# Tuning a minibinder against a bacterial PINc protein

The target is PINc, a putative nucleotide-binding protein from bacteria. The site spans two helical stretches and nearby loop residues, and has a hydrophobic patch with polar edges. Everything said here about structure and binding comes from computational prediction, not measurement.

Target sequence: MIAVVFDTGVVISAIGWHGPAHRCLSLVAQRRCRLLLSAEINAEYESRVPAVLAQEAPQANALGALEWLRAKALWVEPAPLGRQRSRDVKDERFLAAALAGNAKAIVTYDNDLLVLQKPFGVHMLKPAAFLVWIEGQE

Starting binder, 72 residues: DKIEEIKKILLAELFAAELDFEDVLEDFDYSFDDGEAREEELKKLEKSFSALKKAVKNLKPFEEIEKFFENQ

The two are predicted to dock like this:
Amino acid sequence: MIAVVFDTGVVISAIGWHGPAHRCLSLVAQRRCRLLLSAEINAEYESRVPAVLAQEAPQANALGALEWLRAKALWVEPAPLGRQRSRDVKDERFLAAALAGNAKAIVTYDNDLLVLQKPFGVHMLKPAAFLVWIEGQE
Amino acid sequence: DKIEEIKKILLAELFAAELDFEDVLEDFDYSFDDGEAREEELKKLEKSFSALKKAVKNLKPFEEIEKFFENQ
Repeated sequence: MIAVVFDTGVVISAIGWHGPAHRCLSLVAQRRCRLLLSAEINAEYESRVPAVLAQEAPQANALGALEWLRAKALWVEPAPLGRQRSRDVKDERFLAAALAGNAKAIVTYDNDLLVLQKPFGVHMLKPAAFLVWIEGQE
Repeated sequence: DKIEEIKKILLAELFAAELDFEDVLEDFDYSFDDGEAREEELKKLEKSFSALKKAVKNLKPFEEIEKFFENQ
């Protein structure tokens, strides 16, 4: 089963609206891929996801979705990367988790991650690209 | 506390049931032209809808508790 990491913007989009990000979350539910989480990523989800959705999509079940994600995820304890691999230091937590859990992809809208293309063999993909890419991995 | 923790679990079950219903409904739409596939997918849809209704029903006691405190 392919392991993946979702950045926070993808999780917000997936919970708030029905689009490509939401379909990525459906693949986790279908066991087509397995979401990785770390304590640091989960803390970012908890601090940002409900706050953003309360303003942008207040009807979304943010708390239920996050609890569901935590129950479905494979938890990892990443080691520090040793040096900065992204222009944004905060993005390193997603790379570190991906390496710790041997993820094949990070799903993201963040250009700071997307410009890296395939660091350490990990694909950097927007949600729509991930949906196409995962079909080729079966 | 325990009540809030149970509510979070039930909200997660609701989220899971919503995702399953969406998936089954999409499969049903794609089976439109095949009578045997349509009947099988309709059974799946009925089962998924029943699970969704149960998830909503399980949250009802928390709505009643909140209404009680609002009327204080």

The binder docks through its first helix. Its Ala12, Phe15 and Leu19 gather around target Trp68, while its Glu22, Asp23 and Glu26 make polar contacts to one side. Each round modifies the best design so far, called the baseline.

## Round 1: A37K

Binder Ala37 sits in helix 2, with no lasting target contact. The predicted effect of A37K is strongly unfavorable for binding. The variant cannot be placed reliably on the target and is dropped. The contacts don't explain the loss.

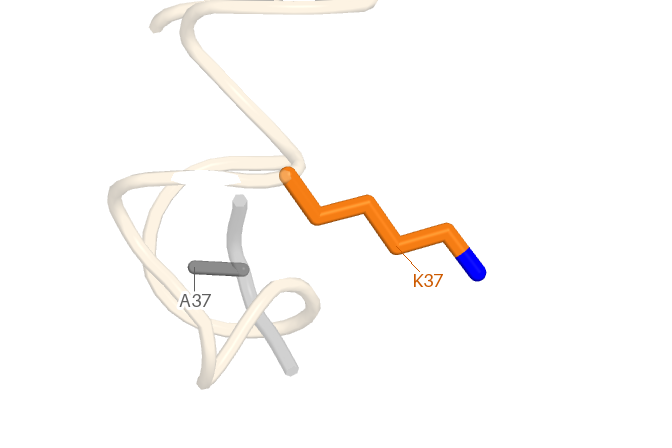
A37K overlaid on the earlier pose, with the old side chain gray and the new orange; target residues, blue in other close-ups, are too distant to draw. Each close-up shows one of several predicted models, with close polar atoms joined by dashes; a bond that most other predictions lack is treated as absent in the text.

## Round 2: K8R+A12V+L14I+F15L

Binder Lys8 rests against target Glu67, Ala12 against Glu67 and Trp68, and Phe15 against Leu25, Gly64, Ala65 and Trp68. Binder Leu14 grazes target Asn61. The set seems to diminish predicted affinity sharply and is discarded.

No convincing docking arrangement remains. The changes are chemically conservative, so side-chain shape may matter here, though none can be blamed individually.

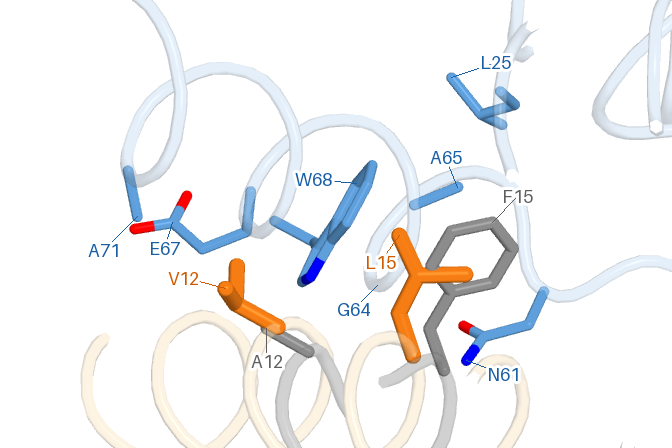
F15L and A12V overlaid on the earlier pose, near target Leu25, Glu67 and Trp68.

## Round 3: P61I

Binder Pro61 lies in helix 2, off the interface. For predicted binding, P61I is beneficial, and it joins the baseline.

Ile61 also stays clear of the target, but binder Ala12 now meets target Gly64. Proline cannot donate a helical backbone hydrogen bond, so replacing it may steady the fold.

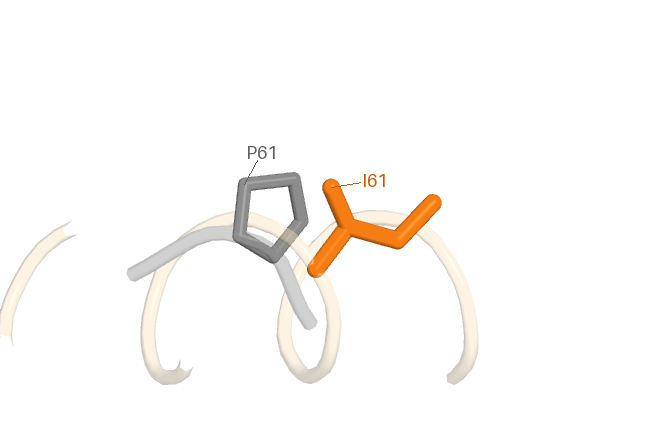
P61I, with no target residue close enough to draw.

## Round 4: K8Q+A12H+F15I+E22Q

Binder Lys8 leans on target Glu67, binder Ala12 and Phe15 occupy the patch around target Trp68, and binder Glu22 hydrogen-bonds to target His22. When these changes enter the baseline, modelled binding is greatly weakened, so they are rejected.

The variant has no dependable pose. Histidine may crowd alanine's tight spot, and isoleucine may substitute poorly for a flat ring.

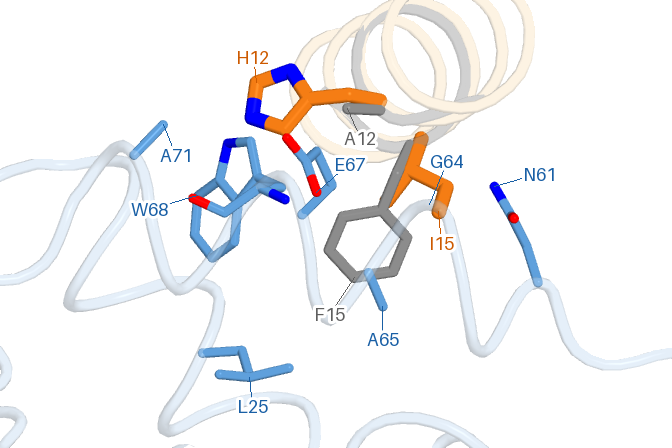
A12H and F15I overlaid on the earlier pose, beside target Gly64, Glu67 and Trp68.

## Round 5: D23N+D33G+K47A+E64K

Binder Asp23 touches and hydrogen-bonds to target Gln30. The binder's loop residue Asp33 and its helix 2 residues Lys47 and Glu64 make no regular contact. The resulting binder is predicted to be about as tight as the baseline, which stays.

Binder Asn23 still touches target Gln30 but bonds to target Ser26, and binder Leu19 gains contact with target Leu25 and Ser26. This looks like an even trade.

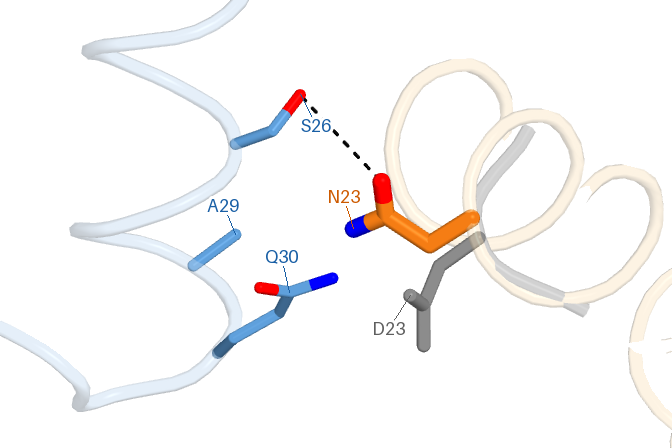
D23N with target Ser26, Ala29 and Gln30.

## Round 6: L11Y

Binder Leu11 lies against target Asn61 and makes a backbone hydrogen bond to it. The prediction for L11Y is impaired binding, so leucine stays.

Tyr11 keeps both interactions, leaving no obvious cause. A larger, more polar ring may simply fit this loop less well.

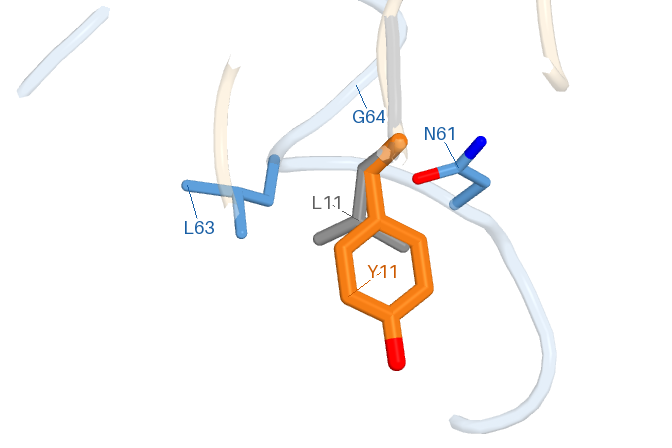
L11Y with target Asn61, Leu63 and Gly64.

## Round 7: A16G+D23H

Binder Ala16 only brushes target Trp68, while binder Asp23 bonds to target Gln30. The computed effect is favorable for binding, and both changes are carried forward.

Gly16 and His23 keep their predecessors' contacts. Histidine may offer target Gln30 a broader surface, or glycine may let the helix settle closer; this round cannot separate the two.

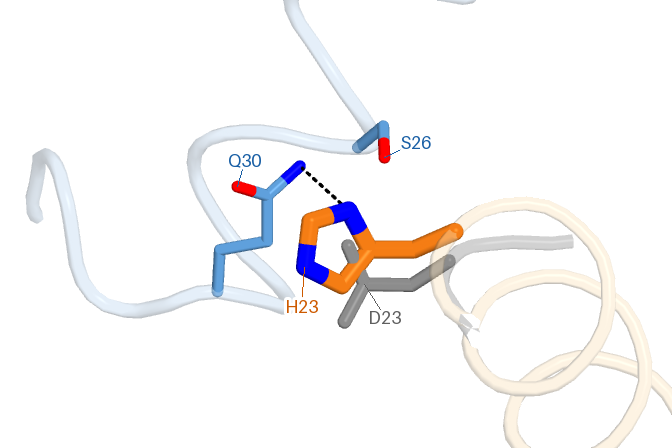
D23H with target Ser26 and Gln30.

## Round 8: L11Q+F15Y

Binder Leu11 covers target Asn61, and binder Phe15 fills the hydrophobic patch. This pair seems to cut predicted affinity severely and is not kept.

Gln11 retains the backbone hydrogen bond but loses the packing. Tyr15 touches the same residues as phenylalanine, though its hydroxyl may be costly to bury. Either change could be responsible.

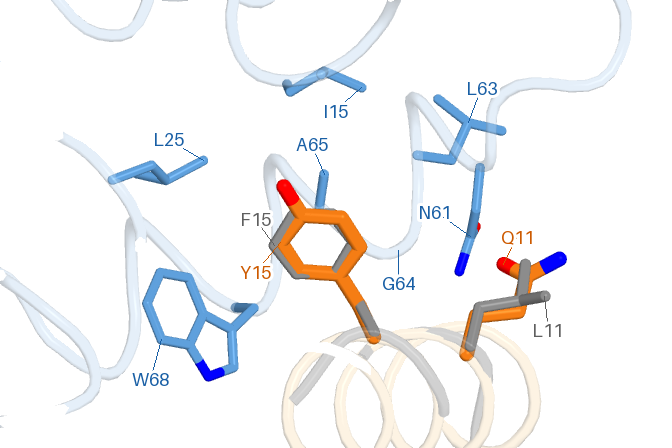
F15Y and L11Q with target Leu25, Asn61, Ala65 and Trp68.

## Round 9: E22L

Binder Glu22 hydrogen-bonds to target His18 and His22. For modelled binding, E22L is roughly neutral, and the baseline keeps glutamate.

Leu22 only skims the two histidines. The lost bonds apparently contribute little, perhaps because water competes for them.

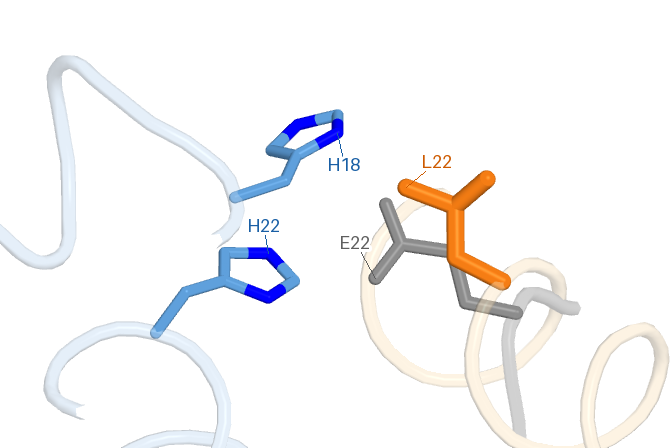
E22L with target His18 and His22.

## Round 10: L11G+H23N

Binder Leu11 and His23 rest on and bond to target Asn61 and Gln30, respectively. With both changes introduced, predicted binding is weakened, and the baseline stands.

Gly11 keeps only the backbone bond, while Asn23 touches target Gln30 but bonds to the backbone of target Ser26. Binder Lys8 leaves target Glu67 and sits near the like-charged target Arg70. Binder Phe15 also loses target Gly64, and binder Glu22 its bond to target His18. Such scattered losses suggest that the helix shifts.

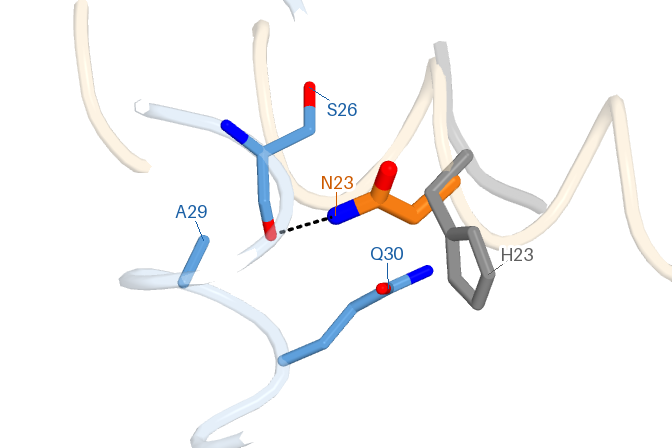
H23N with target Ser26, Ala29 and Gln30.

## Round 11: A12P+G16A

Binder Ala12 sits against target Glu67 and Trp68, and binder Gly16 just reaches that tryptophan. The variant is expected to bind more loosely than the baseline and is set aside.

Pro12 adds contact with target Gly64, and Ala16 remains marginal. Proline may distort the binding helix, although undoing the earlier glycine change could also cost something.

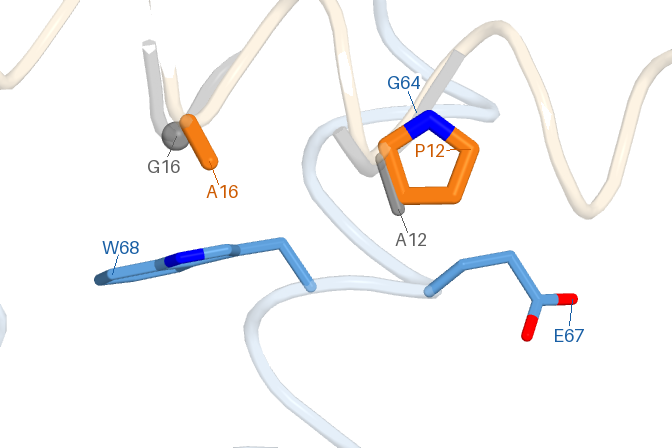
A12P and G16A with target Gly64, Glu67 and Trp68.

## Round 12: K8I+L11I+F15Y+E22T

These binder positions contact, in order, the target's Glu67, Asn61, hydrophobic patch and histidine pair. The calculation returns badly impaired binding, and nothing is kept.

No trustworthy pose emerges. Isoleucine and threonine branch close to the backbone and may weaken the helix, and Tyr15 again brings a hydroxyl to a nonpolar spot.

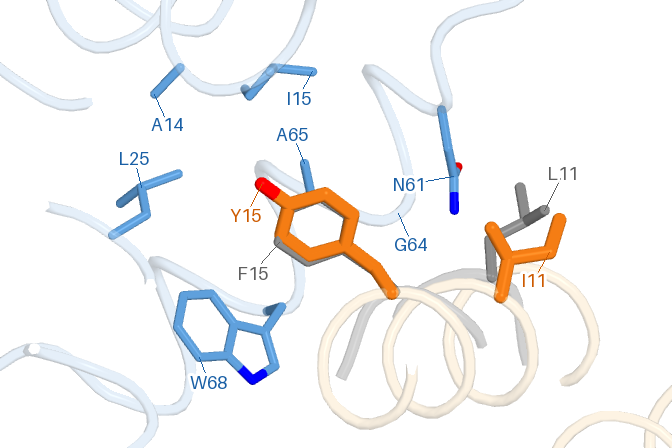
F15Y and L11I with target Leu25, Asn61 and Trp68.

## Round 13: L14F+F15V+L19G+E26L

Binder Leu19 spans target His22, Leu25, Ser26, Ala29 and Trp68, alongside binder Phe15 in the patch. Binder Leu14 grazes target Asn61, and binder Glu26 forms a salt bridge with target Arg23. The predicted effect is highly unfavorable, so the baseline is unchanged.

The variant finds no clear seat on the target. Shrinking both central side chains probably removes much of the buried surface, and the lost charge may add to the damage.

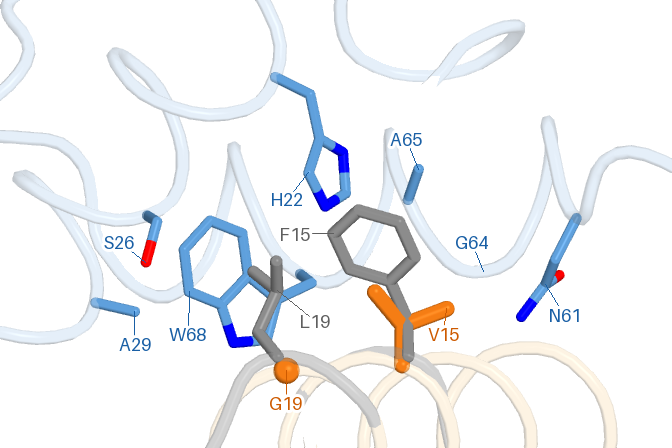
F15V and L19G overlaid on the earlier pose, near target Ser26, Ala29, Ala65 and Trp68.

## Round 14: K8R+F15M+E22Q+H23E

Binder Lys8, Phe15, Glu22 and His23 meet the target's Glu67, hydrophobic patch, histidine pair and Gln30, respectively. For computed binding, the combination is very detrimental, and it is dropped.

Arg8 forms a salt bridge with target Glu67 but approaches the positive target Arg70. Met15 loses target Leu25 and Gly64, Gln22 bonds only to target His22, and Glu23 touches target Gln30 without bonding. The new bridge apparently cannot offset thinner packing and lost hydrogen bonds.

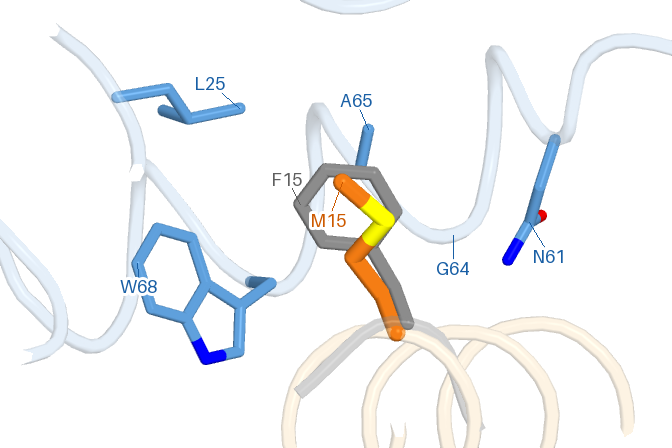
F15M with target Leu25, Gly64, Ala65 and Trp68.

## Round 15: E4F+L25V+E64K+F69I

None of binder Glu4 and Leu25 in helix 1, or Glu64 and Phe69 in helix 2, consistently touches the target. When these changes are introduced, predicted binding is improved, and all four enter the baseline.

Phe4 now lies against target Leu63, while the other three stay off the interface. This hydrophobic contact is the likeliest source of the gain, though it is not tested alone. The gain comes despite binder Lys8 nearing target Arg70 and binder Glu22 losing its bond to target His18.

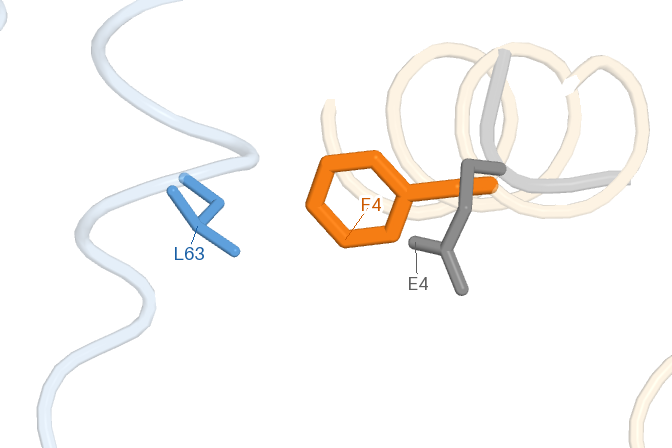
E4F with target Leu63.

## Round 16: S48A

Binder Ser48, in helix 2, has no stable target contact. The S48A variant is modelled to bind about as tightly as the baseline and is not adopted. Ala48 makes no contact either, which fits the result.

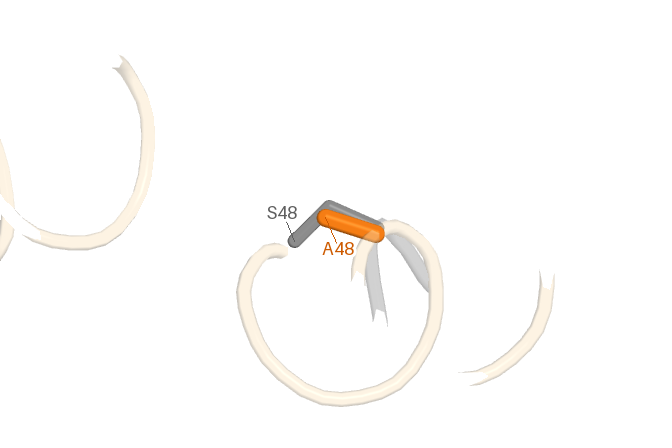
S48A, with no target residue near enough to show.

## Round 17: A12G+G16L+L19A+D20N

Binder Ala12 and Leu19 press on target Trp68 and its surroundings, while binder Gly16 and Asp20 lightly touch target Trp68 and Ala29, respectively. The prediction is heavily impaired binding, and the set is rejected.

No reliable complex is found. Trimming positions 12 and 19 likely strips away packing, while leucine at 16 may crowd the tryptophan.

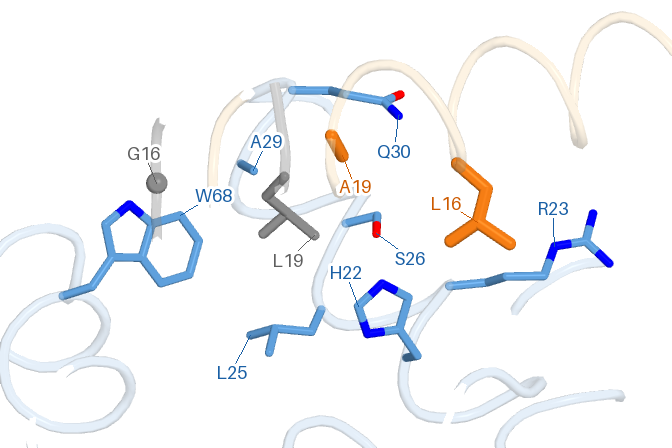
L19A and G16L overlaid on the earlier pose, near target Leu25, Ser26, Ala29 and Trp68.

## The best design: E4F+A16G+D23H+L25V+P61I+E64K+F69I

The round 15 design, which includes the changes from rounds 3 and 7, is the best overall. It is predicted to bind far better than the starting design, with a confidently modelled interface.

Final sequence: DKIFEIKKILLAELFGAELDFEHVVEDFDYSFDDGEAREEELKKLEKSFSALKKAVKNLKIFEKIEKFIENQ

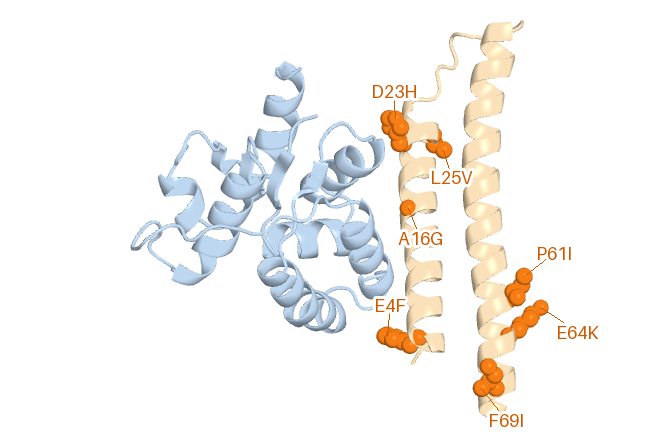
The final complex, with the target pale blue, the binder pale orange and side chains that differ from the start as orange spheres.

## What this target wants

The predictions favor a helix presenting phenylalanine at binder position 15, leucine at 19 and a small alanine at 12 around target Trp68. Every variant altering these fares worse, though always with other changes present. Leucine is also preferred at binder position 11, against target Asn61, where tyrosine alone lowers predicted binding.

At the edges, the favored combinations put binder Phe4 on target Leu63 and binder His23 on target Gln30, with glycine at binder position 16. The hydrogen bonds of binder Glu22 appear dispensable.

The predictions argue against shrinking the central hydrophobic side chains, adding a hydroxyl at binder position 15, or adding bulk at 12 or 16. They also disfavor proline in either helix and lysine at binder position 37, so residues away from the target need care too.